# Designing an antibody Fv against ThiS

The target is ThiS from Succinivibrionaceae, a small sulfur carrier protein in thiamine biosynthesis. Its site combines hydrophobic strand residues, neighbouring loops, a short helical stretch and the C-terminal tail.

Target sequence: MKIFFNGEELEVDNGLSLAQFIKDRGLTPDGTACAVDENIIPKATWSDFKLEENMHLDVFTLVAGG

Starting Fv: VH: QVQLVESGGGVVRPGRSLRLSCAASGFNFSKSIMNWVRQAPGKGLEWVAYILGNLNESYYRDSVKGRFTISRDDSKNTLYLQMNSLRTEDTAVYYCARVYYEKGGGEVTIEGMDVWGLGTTVTVSS VL: DIVMTQSPLSLSVTPGEPASISCRSSQSSFESDGDLEIDWYLQKPGHSPQLLIYLISNRASGVPDRFSGSGSGTEYTLKISRVEAEDVGVYYCMQDLYNPPTFGQGTKLEIK

Predicted structure:
Amino acid sequence: MKIFFNGEELEVDNGLSLAQFIKDRGLTPDGTACAVDENIIPKATWSDFKLEENMHLDVFTLVAGG
Amino acid sequence: QVQLVESGGGVVRPGRSLRLSCAASGFNFSKSIMNWVRQAPGKGLEWVAYILGNLNESYYRDSVKGRFTISRDDSKNTLYLQMNSLRTEDTAVYYCARVYYEKGGGEVTIEGMDVWGLGTTVTVSS
Amino acid sequence: DIVMTQSPLSLSVTPGEPASISCRSSQSSFESDGDLEIDWYLQKPGHSPQLLIYLISNRASGVPDRFSGSGSGTEYTLKISRVEAEDVGVYYCMQDLYNPPTFGQGTKLEIK
Repeated sequence: MKIFFNGEELEVDNGLSLAQFIKDRGLTPDGTACAVDENIIPKATWSDFKLEENMHLDVFTLVAGG
Repeated sequence: QVQLVESGGGVVRPGRSLRLSCAASGFNFSKSIMNWVRQAPGKGLEWVAYILGNLNESYYRDSVKGRFTISRDDSKNTLYLQMNSLRTEDTAVYYCARVYYEKGGGEVTIEGMDVWGLGTTVTVSS
Repeated sequence: DIVMTQSPLSLSVTPGEPASISCRSSQSSFESDGDLEIDWYLQKPGHSPQLLIYLISNRASGVPDRFSGSGSGTEYTLKISRVEAEDVGVYYCMQDLYNPPTFGQGTKLEIK
């Protein structure tokens, strides 16, 4: 299936979890935040969150507020 | 100013239903993660449920799964908790709370539950 | 569920003296990460909870710098360098790295 990762089209396996996607991209959960269709997805839900066709996934660096 | 106001609490008998509301103002409600947290009389805090923004994905503590439904109406900036088959152990003050985030330049700040309402009291007794 | 155990459950402190509250988890994060995402909340008498510390060590907006958080693995600590009368209330730690989010039992801080 197709998703958009930071604006770039990407093919992923059907039913891929967000947790597995982050792992496959070599990213560590520490210091990382994810949004799907502009909504932050809590790390606690990444393993249960299934990617779907045409989702817009953005990955951010998690920083302390000012 | 950012504000959350709960309503809909009351005194009911076991097995009955109540619907709680949480009216939000002063922030972009549609992009927030919203929580219900409860506190039984003289007891500590207990997380109940949260709901993600536009994805309508919701998560529940085991003791309320199948009985409680969290929902949101972003056009009314309102969070709901439908509580069915109420039990005496559901007696508590129920708070709504937001998880807020700010993003910019490939970075995001996510604080915990930074704004809470004043709570609404649910009493389930015979 | 991850159980968060606070110690002590009650604390009496002379104004101006330090206080320390610990929070222990029943398990750590995954393997190499090791750390949970720990928030600390204060519930003053008659009030809703308020966020003090998020992600172990970051102060929420408006929180005085006499509050600090630390920890790793299964052990996390909130410290108050000099307790003031306005610090009275019940302190809760919470983890939200794994569902369900879970709170500690609370630590009641009183002025001696």

Binder residues are marked HC (heavy chain) or LC (light chain) and numbered sequentially along each chain; unmarked residues belong to ThiS. All structures and binding outcomes here are computed predictions, and none is a measurement.

At the start, CDR-H3 pairs its backbone with Thr61 and Val63 and covers Ile40, Phe60 and Leu62. CDR-H2 lies over Asn39, Pro42 and Thr45, while the LC meets Lys43, Ala44 and the tail.

## The C-terminal strand and the stretch from Asn39 to Thr45

Round 1 combines HC V108I and HC T109I and ranks about level with the starting design. HC Ile108 keeps the backbone pairing and adds contact with Ile40. HC Ile109 trades threonine's hydrogen bond to the Val63 backbone for wider packing along the tail. Gains and losses may cancel, and neither replacement is kept.

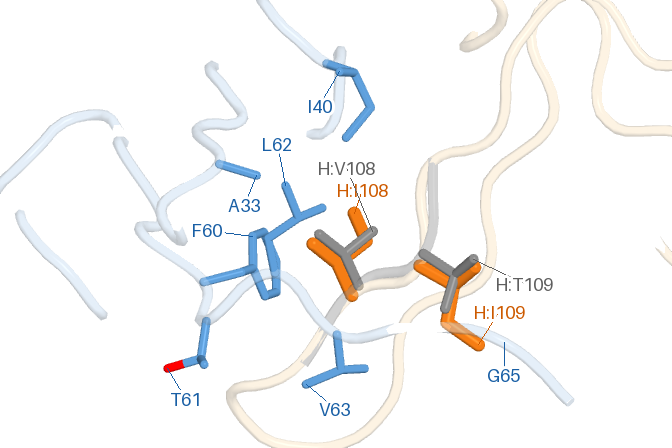
HC V108I and HC T109I beside Ile40, Phe60 to Val63 and Gly65, with old side chains gray, new ones orange and target residues blue. Only one of the repeated predictions is pictured each time, with dashes for its possible hydrogen bonds; the text counts only contacts that most of the models share.

In round 2, HC Y59D with LC Y54N scores far below the start. HC Tyr59 had rested against Thr45, and LC Tyr54, a framework residue, had hydrogen bonded to the Gly65 backbone. The variant cannot be placed reliably, so its contacts are unknown.

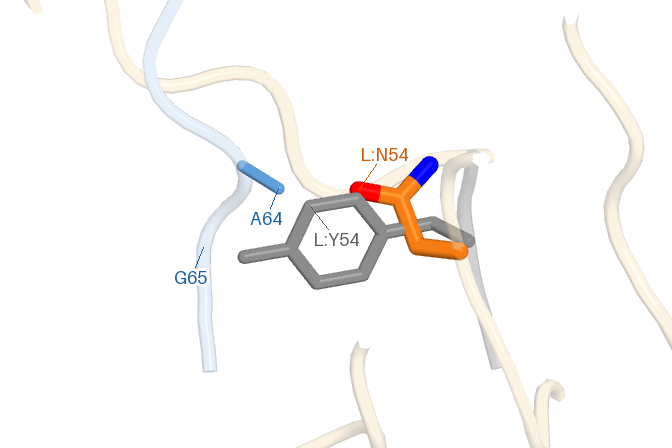
LC Y54N near Ala64 and Gly65.

Round 3, HC Y101K with LC D96R, ranks lower than the start. HC Tyr101 had covered Ile40, while LC Asp96 only grazed Ala44. No dependable pose emerges. Lost aromatic packing or extra positive charge near Lys43 could be responsible.

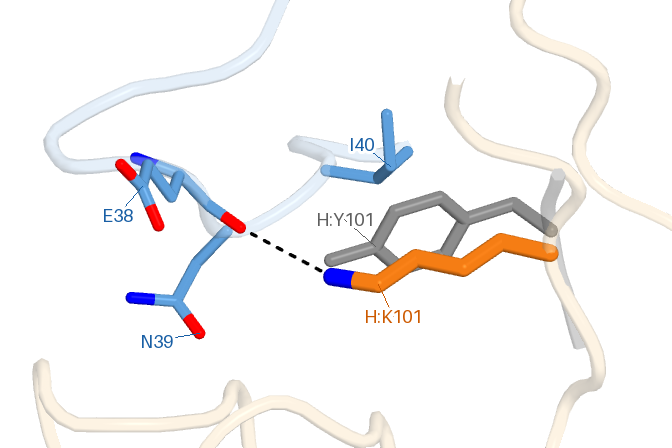
HC Y101K beside Glu38, Asn39 and Ile40.

HC G53Y and LC N99T, in round 4, together rank far lower than the start. HC Gly53 had just reached Asn39, and LC Asn99 lay against Ala44. A tyrosine may not fit in the glycine's place, but the binding geometry is too uncertain to tell.

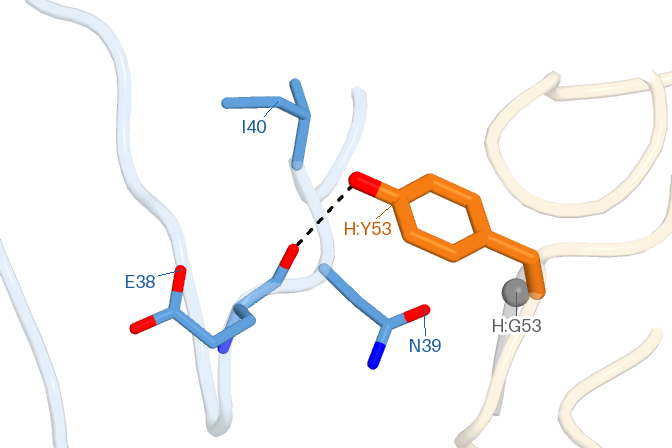
HC G53Y beside Glu38, Asn39 and Ile40.

Round 5 pairs LC Y98H with LC N99L and scores above the start. LC His98, like the tyrosine before it, hardly meets Ala44. LC Leu99 keeps the Ala44 contact and extends to Thr45, suggesting that a nonpolar side chain suits their methyl groups, though its effect is not isolated. Both replacements are carried forward.

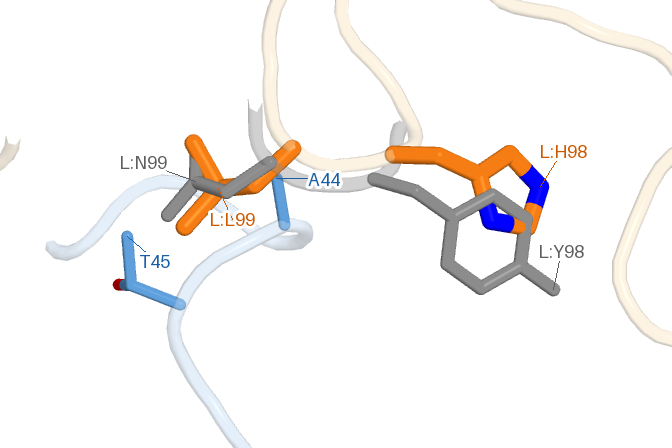
LC Y98H and LC N99L next to Ala44 and Thr45.

With LC L97P, round 6 falls far below the best design so far. Proline still contacts Lys43 and gains a backbone hydrogen bond with Ala44, but HC Ile110 loses its packing against Ile40. The rigid ring may reshape CDR-L3 and disturb neighbouring CDR-H3, at a cost the new bond cannot repay.

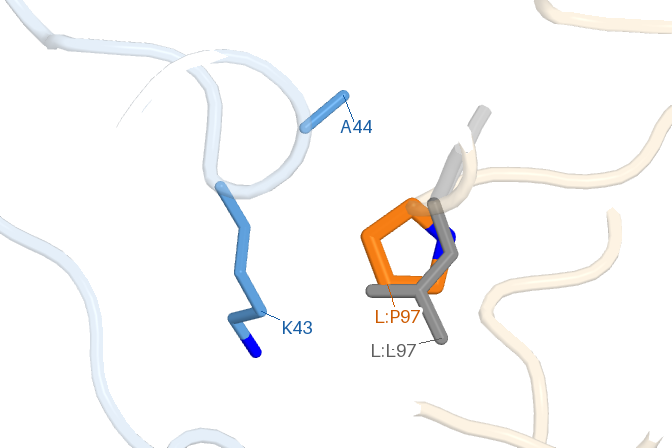
LC L97P beside Lys43 and Ala44.

Round 7 makes HC G53S and HC E107I, and the design ranks lower. HC Ser53 gains a hydrogen bond to Asn39, and HC Ile107 contacts Val63 as glutamate did. Nearby, HC Val108 shifts from Leu62 to Ala33 and Ile40, HC Thr109 swaps its Val63 hydrogen bond for packing, and HC Ile110 leaves Ile40. This rearrangement may outweigh the added bond.

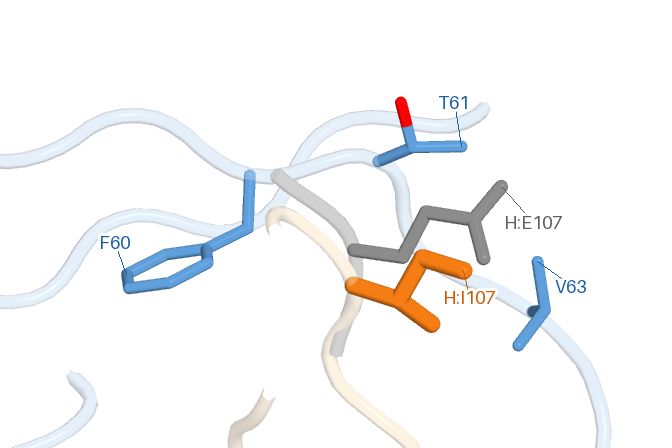
HC E107I beside Phe60, Thr61 and Val63.

## The tail and the helical face

HC T109V, in round 8, leaves the ranking essentially unchanged and is not kept. Valine has threonine's shape without its hydroxyl, so the bond to the Val63 backbone goes, while packing extends from Gly65 to Ala64. That hydrogen bond appears dispensable.

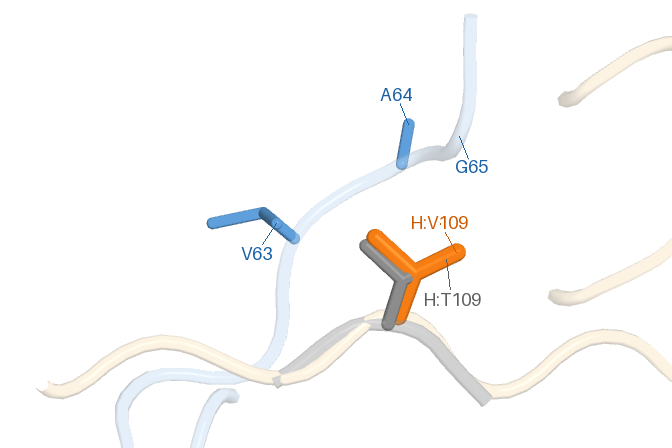
HC T109V along Val63, Ala64 and Gly65.

Round 9 tries LC E37D and scores about the same as the best design so far, which stays in place. LC Glu37 lies against Lys43 and forms a salt bridge with it, whereas the shorter aspartate scarcely reaches it. A nearby negative charge may be enough, or the bridge may contribute little.

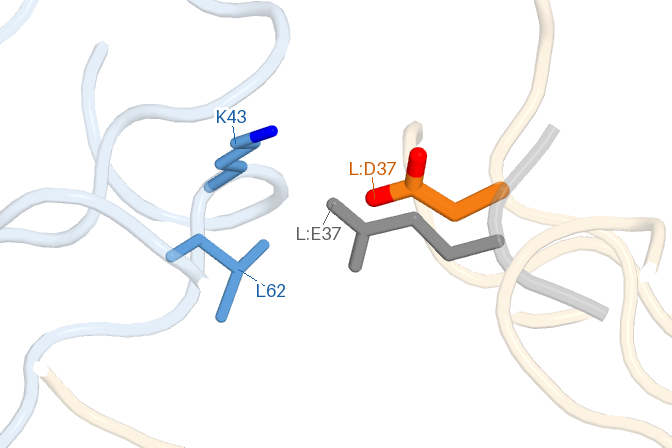
LC E37D near Lys43 and Leu62.

In round 10, HC Y59D alone ranks far lower. The ring that covered Thr45 gives way to a short, charged side chain, and no reliable pose results. Lost packing is a plausible cause, perhaps with repulsion from Asp48. This replacement could account for round 2, although that does not show LC Y54N to be harmless.

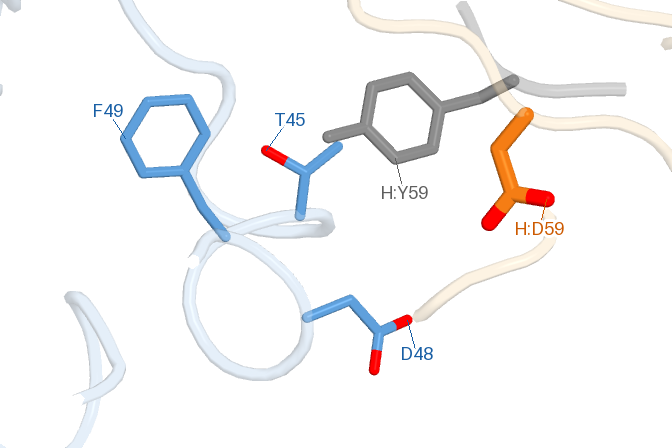
HC Y59D near Thr45, Asp48 and Phe49.

Round 11 introduces LC E37Y and LC L55Y, which score below the best design so far. LC Tyr37 stays against Lys43, with a hydrogen bond in place of the salt bridge. LC Tyr55 gives up leucine's contact with Leu62 and only brushes Asp30, and HC Thr109 loses its bond to Val63. Either the lost charge or the lost hydrophobic contact could matter.

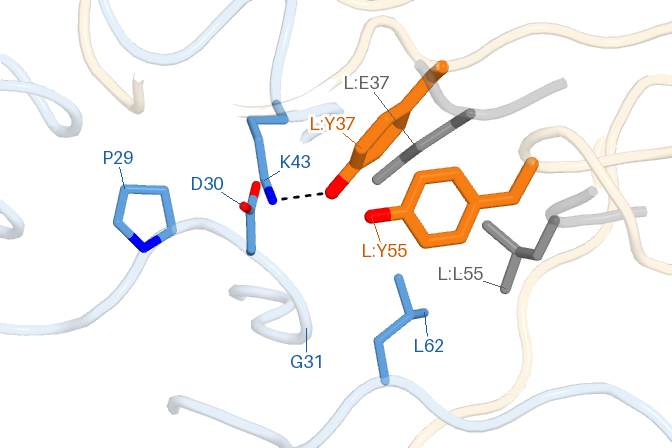
LC E37Y and LC L55Y with Asp30, Lys43 and Leu62.

## The Asn39 loop and the surface around Phe60

Round 12, HC N54S with HC G106N, ranks higher. In the best design so far, HC Asn54 has only a marginal contact with Asn39; serine hydrogen bonds to it through both backbone and side chain. HC Asn106 preserves glycine's backbone pairing with Thr61, while HC Lys103 loses its salt bridge to Glu38. A better polar fit at Asn39 may explain the gain, but the replacements are not tested separately. Both are kept.

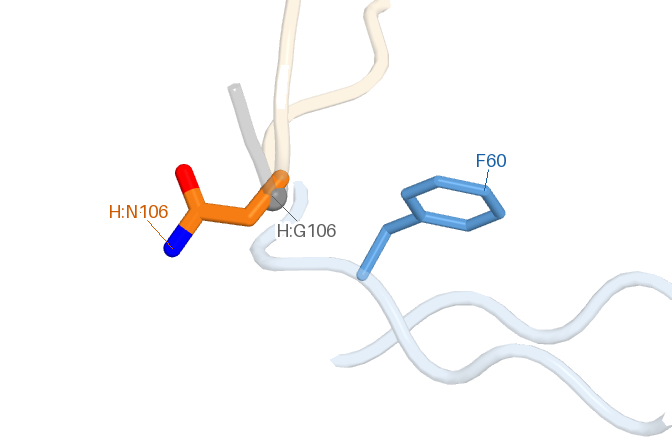
HC G106N near Phe60.

HC E107Y and LC E37W come together in round 13, and the design ranks lower. HC Tyr107 adds Thr61 to its Val63 contact. LC Trp37 touches Leu62 as well as Lys43 but cannot form the salt bridge, and HC Glu57 comes close to the similarly charged Glu52. The wider packing seems not to offset poorer electrostatics.

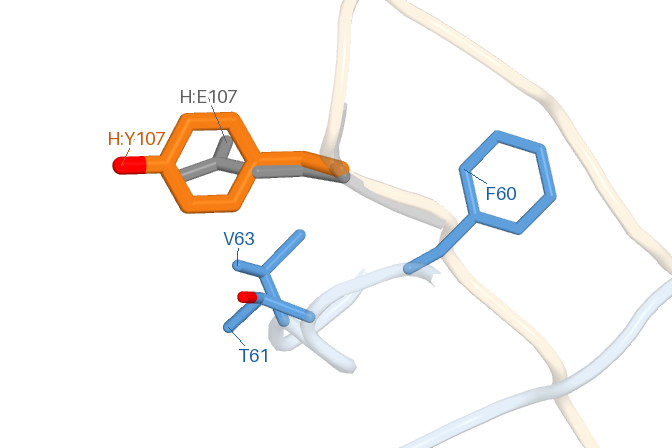
HC E107Y beside Phe60, Thr61 and Val63.

Round 14 makes HC V108N and scores far below the best design so far. Asparagine still meets Phe60 and pairs with Val63, but both it and HC Asn106 lose their backbone bonds to Thr61. HC Lys103 also leaves Phe60, and HC Thr109 loses its Val63 bond. A new salt bridge from HC Lys31 to Glu38 comes with possible repulsion between LC Asp35 and Asp30. Nonpolar, beta-branched valine probably suits this hydrophobic surface and holds the backbone extended for pairing, as isoleucine can.

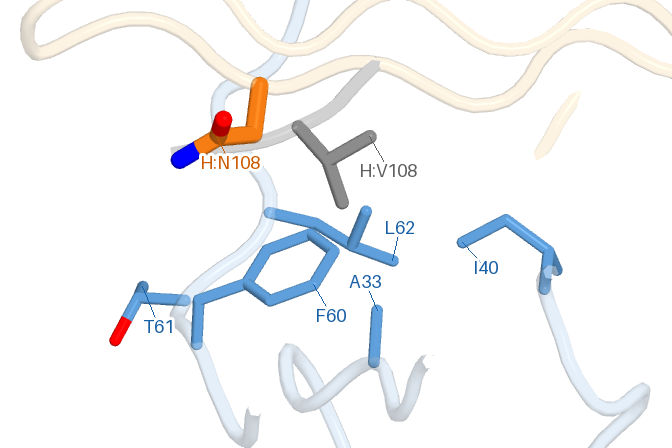
HC V108N among Ala33, Ile40, Phe60, Thr61 and Leu62.

In round 15, HC T109W ranks lower. Tryptophan lies along Val63, Ala64 and Gly65 and forfeits the hydroxyl's hydrogen bond. Since valine loses that bond without penalty, the likelier cause is bulk or the loss of beta branching.

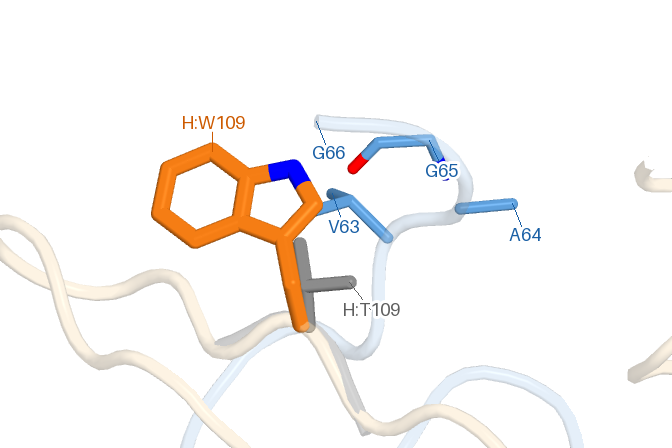
HC T109W along the tail from Val63 to Gly66.

With HC K103F, round 16 scores above the best design so far. Lysine, already without its salt bridge, contacted only Phe60. Phenylalanine spans Ala35, Glu38, Ile40 and Phe60, and HC Val108 also reaches Ile40, although HC Thr109 loses its Val63 bond. The ring probably covers this largely nonpolar patch better than a flexible, charged chain. It is carried forward.

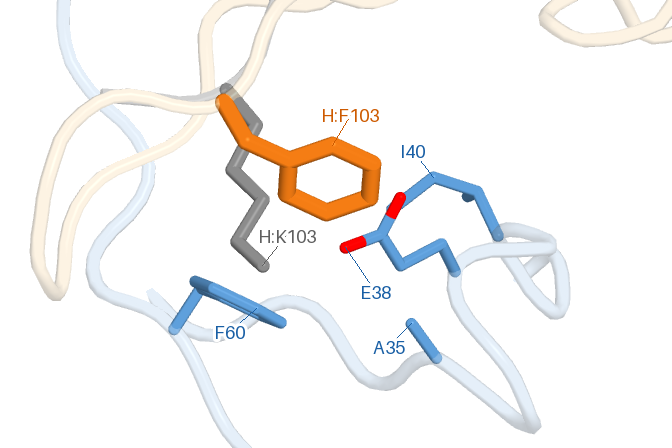
HC K103F with Ala35, Glu38, Ile40 and Phe60.

Round 17 tests HC S58A, which ranks about even and is not adopted. Neither serine nor alanine makes a lasting contact with ThiS from this CDR-H2 position, consistent with a hydroxyl that matters little.

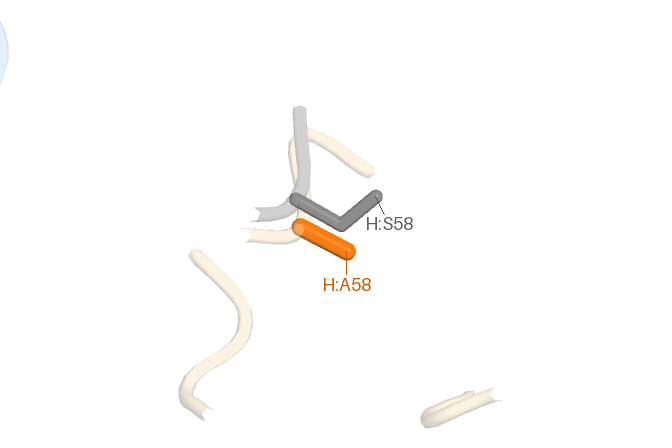
HC S58A, with no target residue close enough to be drawn.

## The whole interface

The best design overall comes from round 16 and carries HC N54S, HC K103F, HC G106N, LC Y98H and LC N99L. It ranks far higher than the start, and its interface is predicted with moderate confidence.

Final Fv: VH: QVQLVESGGGVVRPGRSLRLSCAASGFNFSKSIMNWVRQAPGKGLEWVAYILGSLNESYYRDSVKGRFTISRDDSKNTLYLQMNSLRTEDTAVYYCARVYYEFGGNEVTIEGMDVWGLGTTVTVSS VL: DIVMTQSPLSLSVTPGEPASISCRSSQSSFESDGDLEIDWYLQKPGHSPQLLIYLISNRASGVPDRFSGSGSGTEYTLKISRVEAEDVGVYYCMQDLHLPPTFGQGTKLEIK

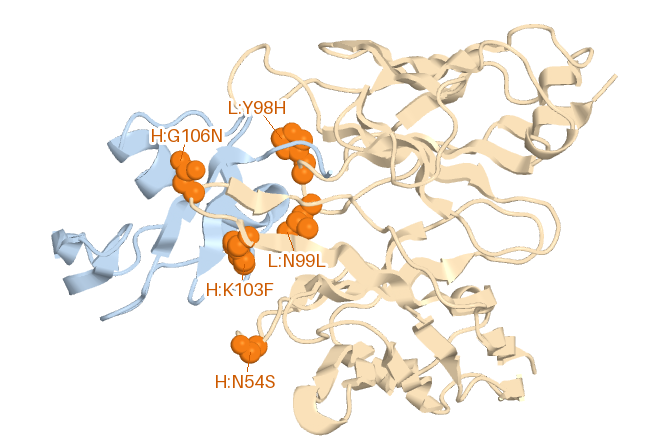
The final complex, with ThiS pale blue, the Fv pale orange and side chains that differ from the start as orange spheres.

The predictions favor a CDR-H3 that pairs its backbone with Thr61 and Val63 while covering Ile40, Phe60 and Leu62. That means valine or isoleucine at HC 108 and phenylalanine at HC 103, supported by HC Tyr101 and HC Ile110. HC 109 suits a modest, beta-branched side chain, with or without a hydroxyl.

On the helical face, they favor HC Tyr59 against Thr45, with LC Leu97 and an acidic residue at LC 37 near Lys43. Leucine at LC 99 and a small hydrogen bonding residue at HC 54 also look useful, though each rests on a paired replacement.

The clearest things to avoid are asparagine at HC 108, aspartate at HC 59 and proline at LC 97, followed by tryptophan at HC 109. Designs with an aromatic residue at LC 37 also rank lower, always alongside another change. Across these rounds, added contacts tend not to improve predicted binding when they come at the expense of the strand pairing or the hydrophobic cover beside it.